The target is a DNA-binding MarR family transcriptional regulator from Mycobacteriales.

Target sequence: MAEEDLVDLFDHLVRVEILLWNAVERRLRDDHAMPLPWFEMMRVADRPGGARVRDIAEALTITEGGASKIVDRVQAAGHAERRRDPTDGRSSRITLTPSGVRGLRAATESVRAELAERIGAVLGADSVDRLDATLRLLRAANLSAAPTAEPTKE

Starting binder sequence: MSFSEEDRETIDRAFDAADEYEESGEEDEDALEEILEALEDLAETDPPLAYYQVRFFASYVPPSPEEFEELMERIRA

Here is the predicted structure of the unmutated complex.
């Protein structure tokens, strides 16, 4: 039985995630003066029709109050705007401005370059694809086994 | 995802204090202490969530004070 090997695997996953998260965070600050949460929020909002504050909160695993504060700051920087939802006057949709789209594109190129070095250059394309498939499988399996492992829609 | 009422309020306190900290130009030590206290309170009710939130705030509050790293280590212990 490889139970101790699985404990080692778990430790590796945790440490790799921390190292990559820190690398991406540093790269965004260095190249764009952009906090990682801004980048994440903008990615969620970059979709047809924008995103609700609830969608941002769920994606970032924070409160709607916190997500709204991040939206306010990103809007103040000129990258996002609130538009009233025509089907629900109490809610709004968060969309990126043209400046926000350009900023997200530039930031994404920096993040992609960082991850190409830290993942792509180490593993190669086939190994990246297999890793991605494996992680998707584990995520799906653990979502269905744990009632609070991931944000739920409401 | 729904947080408990208590956890939601605690996270919102941290966001409020982060606003105060940023508005002071990252010089309001009382506001920084308020962020850390809220995250420590969260760690008493939901340690895995608290660990994530500490990492989130370390990335959100520029520049990341050393105190967040110390708190993450305590939570993992």
């Amino acid at each position: 039985m490889a139970e101790e090997d699985l404990v080692d695997l778990f430790d590796h996953l945790v440490r790799v995630e921390i190292l990559l998260w820190n690398a991406v965070e540093r790269r965004l600050r260095d190249d764009h003066a952009m906090p990682l949460p801004w980048f994440e929020m903008m990615r969620v909002a970059d979709r047809p029709g924008g995103a609700r504050v609830r969608d941002i909160a769920e994606a970032l695993t924070i409160t709607e109050g916190g997500a709204s504060k991040i939206v306010d700051r990103v809007q103040a920087a000129g990258h996002a705007e609130r538009r009233r939802d025509p089907t629900d006057g109490r809610s709004s949709r968060i969309t990126l401005t043209p400046s926000g789209v350009r900023g997200l594109r530039a930031a994404t190129e920096s993040v992609r370059a960082e991850l190409a070095e830290r993942i792509g250059a180490v593993l190669g394309a086939d190994s990246v694809d297999r890793l991605d498939a494996t992680l998707r499988l584990l995520r799906a399996a653990n979502l269905s086994a744990a009632p609070t492992a991931e944000p739920t829609k409401e | 995802m729904s947080f408990s009422e208590e956890d939601r309020e605690t996270i919102d306190r941290a966001f409020d204090a982060a606003d105060e900290y940023e508005e002071s130009g990252e010089e309001d030590e009382d506001a920084l202490e308020e962020i850390l206290e809220a995250l420590e309170d969260l760690a008493e009710t939901d340690p895995p969530l608290a660990y994530y939130q500490v990492r989130f705030f370390a990335s959100y509050v520029p520049p990341s004070p050393e105190e967040f790293e110390e708190l993450m280590e305590r939570i993992r212990a």

All structures and outcomes here were computed by comparing predicted complexes, and none was measured.

The first trial combined D16E, Q53R and R55K, and predicted binding was severely impaired. In the starting binder, D16 and R55 formed salt bridges with target K69 and E17, while Q53 hydrogen-bonded to the backbone of target T61. The variant could not be placed reliably. Two mutations conserved charge, so side-chain reach may have mattered, as may the new charge at 53.

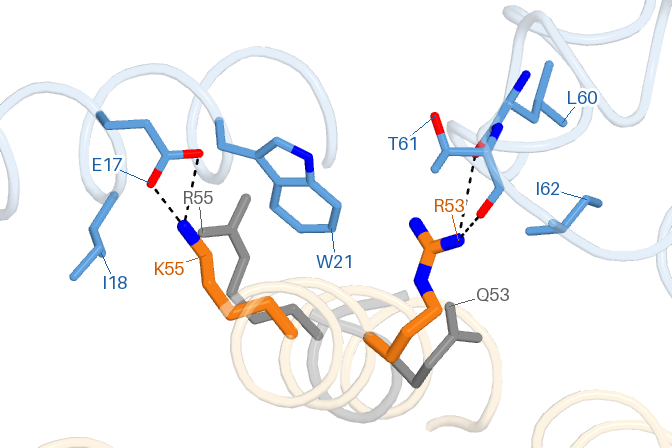
Binder mutations R55K and Q53R near target E17 and T61, with old side chains gray, new ones orange and target residues blue. Dashes in these pictures mark polar contacts in a single prediction; the text goes by what most predictions agree on, which may be fewer bonds.

In trial 2, the Y52K, R55Y and F56G variant was predicted to perform far worse than the working design, which was still the starting sequence. Y52 had hydrogen-bonded to the backbone of target L60, R55 had paired with target E17, and F56 had filled a hydrophobic patch of target P37, L60, I62 and I70. No dependable complex emerged. Glycine leaves such a patch uncovered and tends to destabilize helices, making it a plausible contributor.

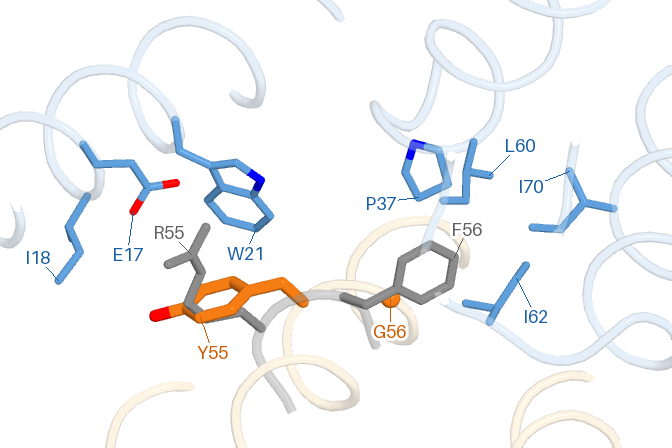
R55Y and F56G near target E17, P37 and L60, with the variant laid onto the earlier design's pose.

The binder with F3L, D12G and D19Y, in trial 3, greatly underperformed the working design in the prediction. F3 had rested on the target's T61–T63 loop, D12 had hydrogen-bonded to target T63, and D19 had paired with target K69 and R73. With all three replaced, the binding position became uncertain, and their separate effects could not be told apart.

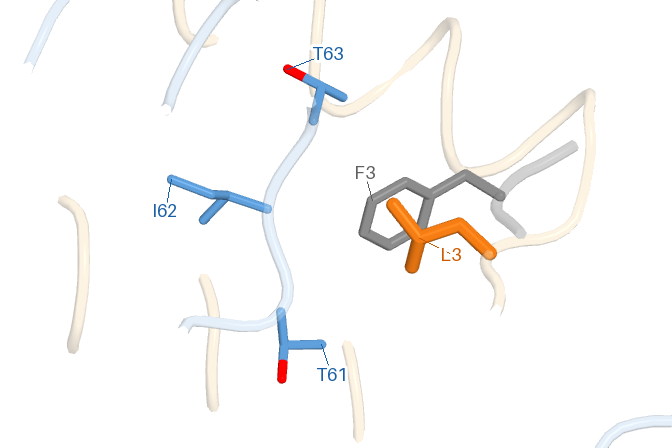
F3L beside target T61, I62 and T63.

Trial 4 introduced M1V and Y60H, and the result was a steep decline in predicted binding. M1 had only grazed target E58, whereas Y60 had lain against target P37, I70 and R73 and hydrogen-bonded to the arginine. The variant had no trustworthy pose. Polar histidine may have suited the proline and isoleucine poorly, although it was not tested alone.

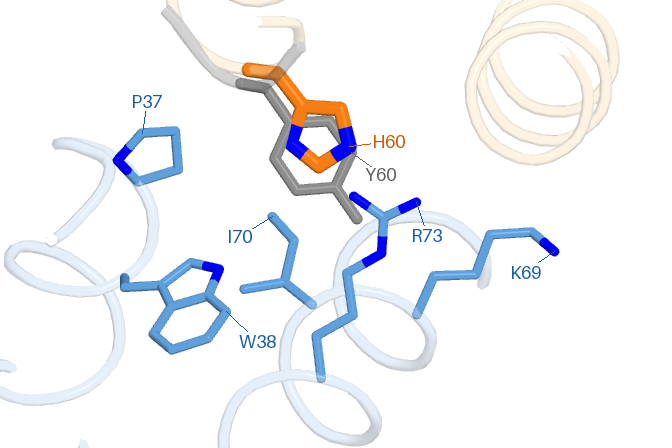
Y60H near target P37, I70 and R73.

In trial 5, F3L, D12E and R55L produced much looser predicted binding. E12 kept the hydrogen bond to target T63, but the smaller L3 reached only I62 of the target loop. L55 exchanged the salt bridge to target E17 for packing on target I18 and W21. Binder F15 and E22 also stopped packing against target I70 and R73, respectively. The new contacts, including binder S59 against target E25, apparently did not compensate.

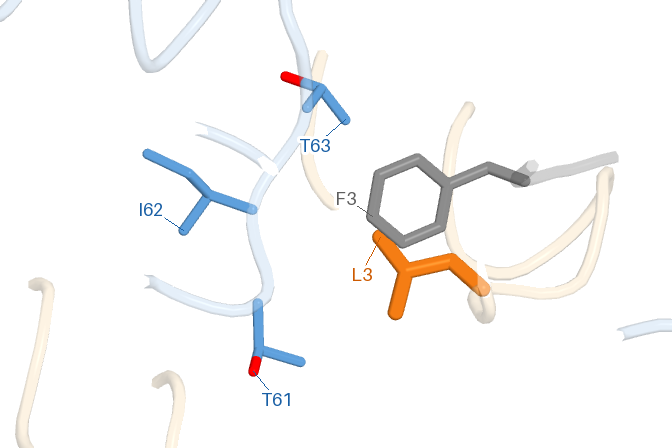
F3L next to the target's T61, I62 and T63.

For trial 6, the D19Q and R55N pair was predicted to be roughly affinity-neutral, and the working design stayed as it was. Q19 gave up the salt bridges to target K69 and R73 and merely brushed the lysine. N55 lost its pairing with target E17 and settled against target W21. These salt bridges therefore seemed dispensable here, perhaps because exposed charges are already well satisfied by water.

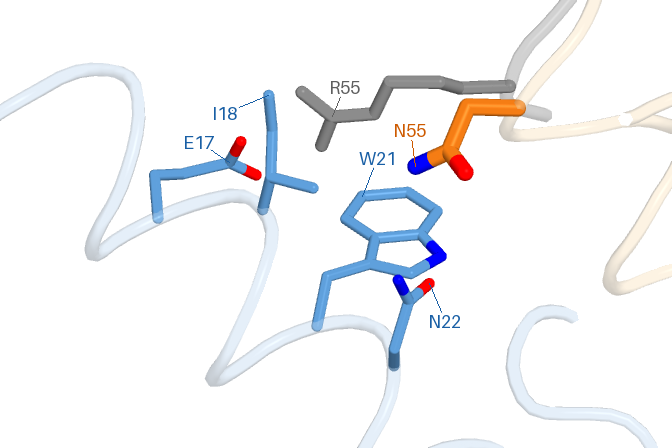
R55N among target E17, I18, W21 and N22.

Under F15V and P62D, in trial 7, predicted binding was badly impaired. F15, on the binder's first helix, had spread across target I62, G66, K69 and I70, while P62 had hardly reached target R29. No convincing pose was found. A glycine in a target helix leaves a shallow hollow that a flat ring can cover, and valine was probably too short for that.

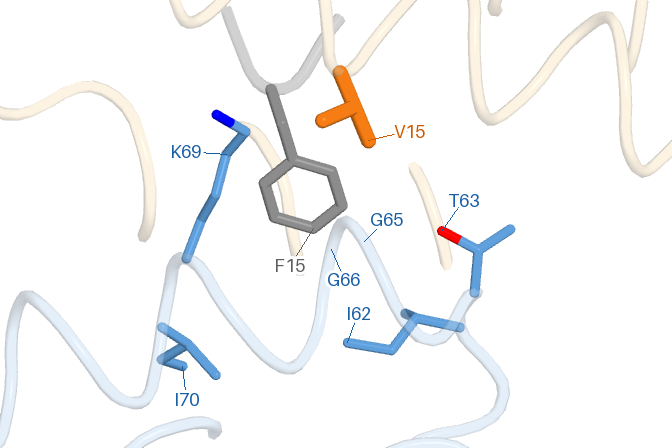
F15V facing target I62, G66, K69 and I70.

The F3E and R8Q variant of trial 8 was expected to perform far worse than the working design. Q8 still leaned on target T63, as the arginine had, but E3 made no lasting contact where phenylalanine had covered the target's T61–T63 loop. That pointed toward position 3, where a carboxylate would be a poor substitute for a nonpolar ring.

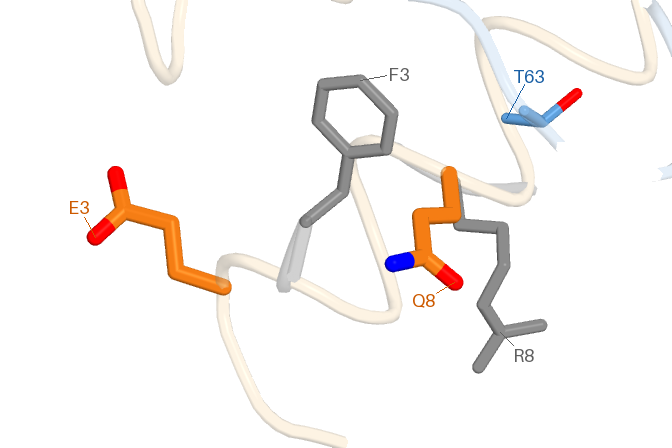
F3E and R8Q near target T63, with the old binder laid onto the new pose.

With F15A, R55S and F56G, the binder in trial 9 fell far short of the working design's predicted binding. Neither A15 nor G56 held on to the target, whereas both phenylalanines had packed around target I62 and I70. The binder adopted a different pose, with S55 hydrogen-bonding to target W21 and touching target E25. Stripping both rings likely removed the hydrophobic anchorage for the original arrangement.

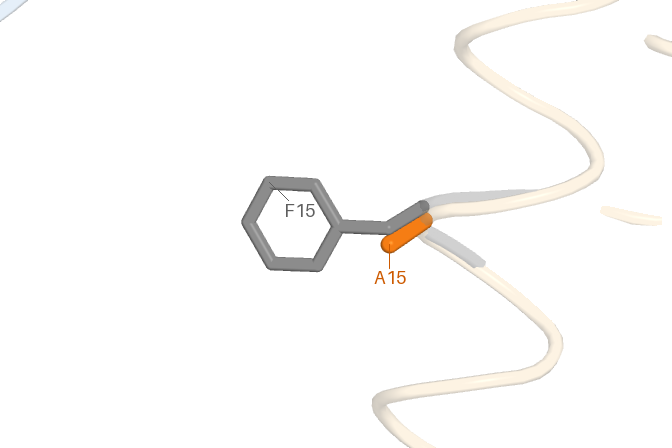
F15A with the old binder laid onto the new pose, and no target residue close enough to be drawn.

Trial 10 brought in F3W and D12Q, and predicted binding dropped sharply. Both original residues had contacted target T63, F3 through packing and D12 through a hydrogen bond as well. The variant's placement was unreliable. Tryptophan may have been too bulky for the loop, or the neutral amide a weaker hydrogen-bond acceptor than aspartate.

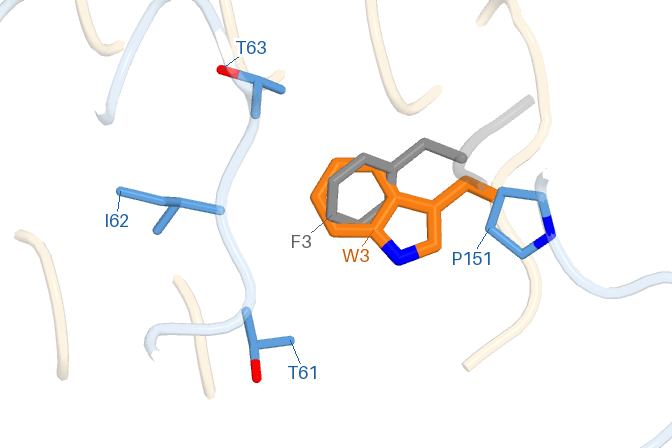
F3W near target T61, I62, T63 and P151.

S2D and R76K, in trial 11, gave about equivalent predicted binding and were not kept. D2 formed a salt bridge with target R54, where serine had made no consistent contact, and K76 lost the arginine's faint contact with target V14 and I18. An extra charge pair at the binder's loose end apparently added little.

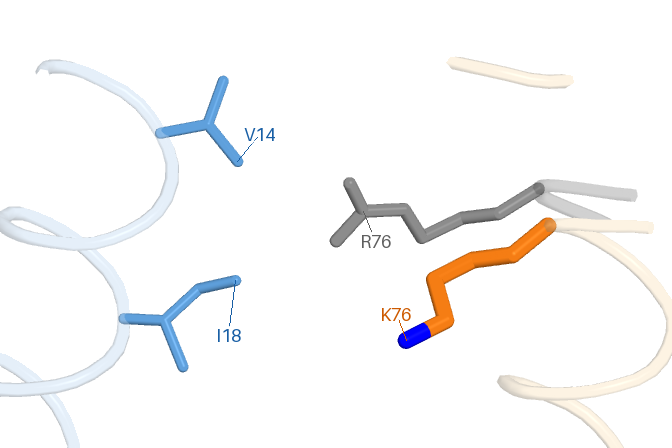
R76K near target V14 and I18.

In trial 12, Y60L with P62G was predicted to enhance affinity, and this variant became the working design. Binder L60 retained the tyrosine's packing on target P37 and I70 but gave up its contacts with target R73. G62, like the proline, only skimmed target R29. Together with the histidine trial, this suggested that position 60 needed nonpolar packing more than a hydrogen bond. No new contact explained the gain, and glycine's flexibility just beyond the third helix may have contributed.

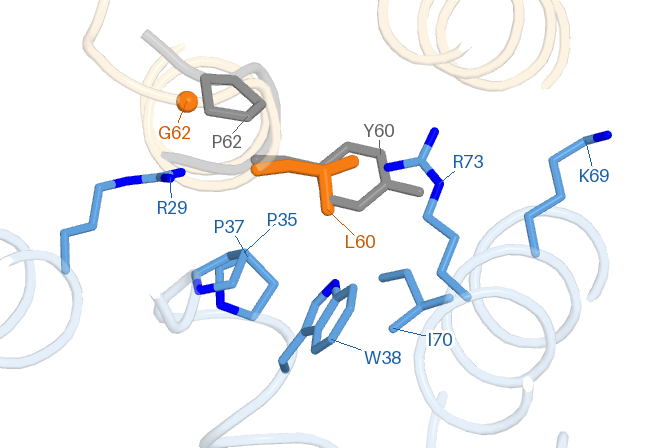
Y60L and P62G near target R29, P37, I70 and R73.

Trial 13 added D19K and Y52L, under which modelled binding was heavily impaired. K19 put a positive charge where aspartate had paired with target K69 and R73, and binder F15 also slipped off that lysine. L52 lost the tyrosine's packing on target W21, L60 and T61, along with its hydrogen bond to the target backbone. Since glutamine had been tolerated at 19, charge repulsion and the losses at 52 were likelier causes than the missing salt bridges.

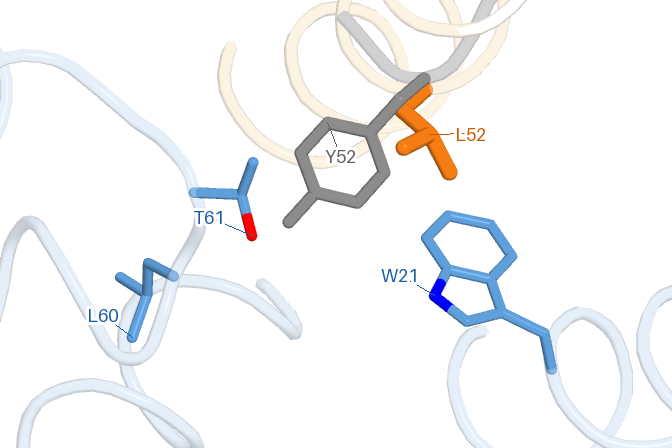
Y52L beside target W21, L60 and T61.

The trial 14 variant, carrying Y52H, V54T and F56M, was predicted to perform better than the working design and replaced it. H52 preserved the hydrogen bond to the backbone of target L60, which leucine could not make, and still touched target T61. M56 covered target P37 and L60 but no longer I62 or I70, while position 54 stayed out of the interface. Binder S59 traded a hydrogen bond to target W21 for bonds to target E25 and the backbone of target L36. Smaller side chains may have let the third helix seat differently, though no single mutation could be credited.

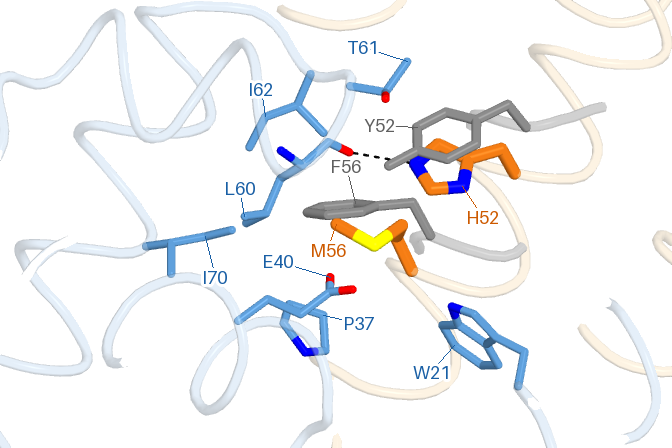
F56M and Y52H near target W21, P37, L60 and T61.

In trial 15, the binder with F15T and M56S was predicted to underperform the working design by a wide margin. F15 had covered the surface around target G66, and M56 had sat on target P37 and L60. With small polar residues at both sites, no credible complex was obtained, consistent with a need for nonpolar cover on these patches.

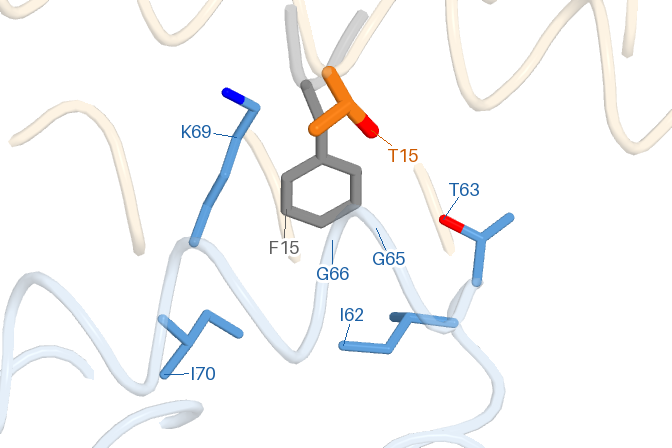
F15T opposite target I62, G66, K69 and I70.

Introducing R55N and S59A in trial 16 led to a decline in predicted binding. N55 kept contact with target W21 but lost the salt bridge to target E17. A59 packed against target W21, E25 and P37, yet had no hydroxyl to bond with target E25 or the L36 backbone. Binder H52 gained a hydrogen bond to the backbone of target T61. R55N had been tolerated earlier, so the serine was the likelier loss, although the background and accompanying mutation had differed.

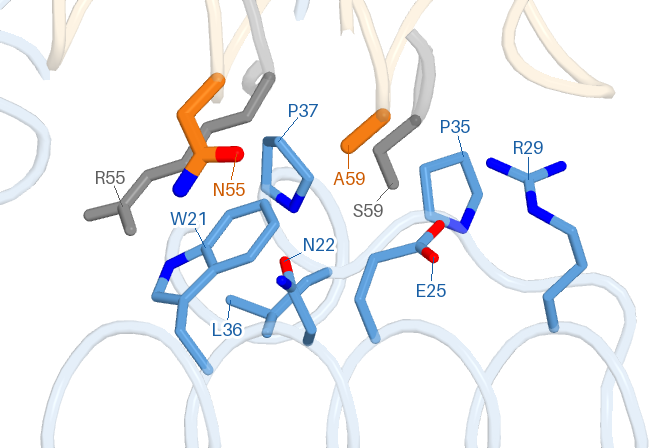
S59A and R55N near target W21, E25, L36 and P37.

D19N and Y51H, in trial 17, produced looser predicted binding than the working design. N19 still lay against target K69, but the salt bridges gave way to a hydrogen bond from its backbone to target R73. H51 touched target I18, as the tyrosine had. Given the earlier tolerance of D19Q, the lost charge was not a sufficient explanation, and histidine may have been a poorer partner for the isoleucine.

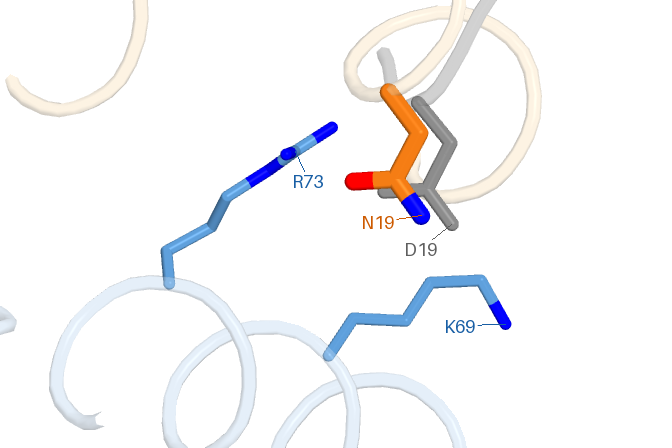
D19N beside target K69 and R73.

In trial 18, M56V with V61L was predicted to raise affinity, and both mutations were kept. V56 only lightly touched target W21, P37 and I62, where methionine had packed on target P37 and L60, and position 61 remained off the interface. Binder F15 lost contact with target I70, and binder R76 came close to the like-charged target R15. The contacts did not explain the gain, which might have come from packing within the binder.

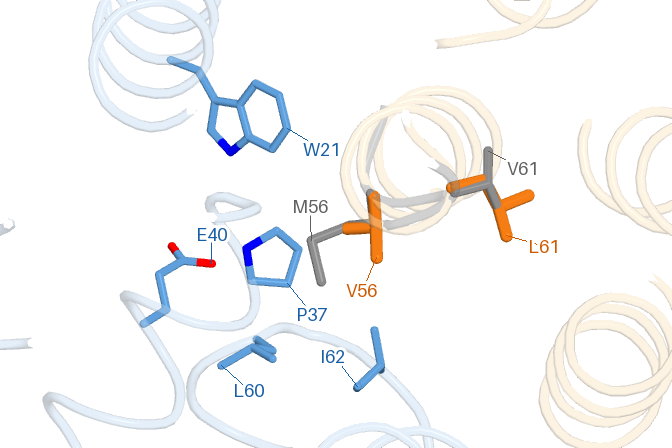
M56V and V61L near target W21, P37, L60 and I62.

That variant was the best design overall, with a confidently modelled interface and far better predicted binding than the start. It carried Y52H, V54T, F56V, Y60L, V61L and P62G.

Final binder sequence: MSFSEEDRETIDRAFDAADEYEESGEEDEDALEEILEALEDLAETDPPLAYHQTRVFASLLGPSPEEFEELMERIRA

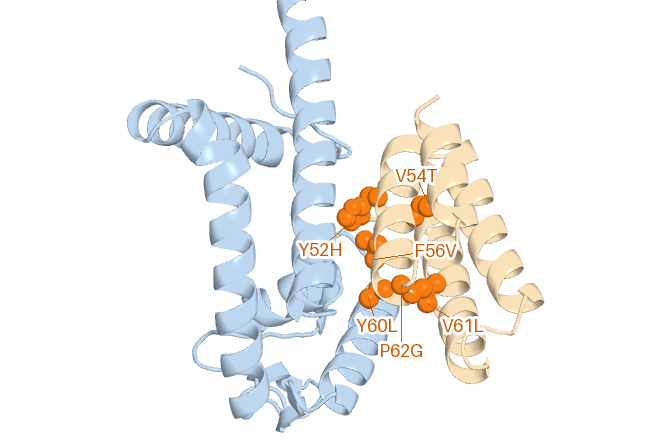
The final complex, with the target pale blue, the binder pale orange and the side chains that differ from the start as orange spheres.

For this target, the predictions favored phenylalanine at binder position 3 against the target's T61–T63 loop and at 15 over target I62, G66 and K69. Every variant replacing either fared much worse, though always alongside other mutations. On the third helix, they favored moderate-sized nonpolar residues near target P37, namely valine or methionine at 56 and leucine at 60. They also favored a ring at 52 that can hydrogen-bond to the backbone of target L60, and serine at 59 to bond with target E25 and the L36 backbone.

The best design retained binder D12 against target T63, Q53 against the target T61 backbone and Y51 against target I18. It also kept acidic residues at 16, 19 and 22 facing target K69 and R73, and R55 facing target E17, although the salt bridges at 19 and 55 could be lost together at little predicted cost. The predictions argued against a positive charge at 19, glycine or serine at 56, lysine or leucine at 52, and histidine at 60.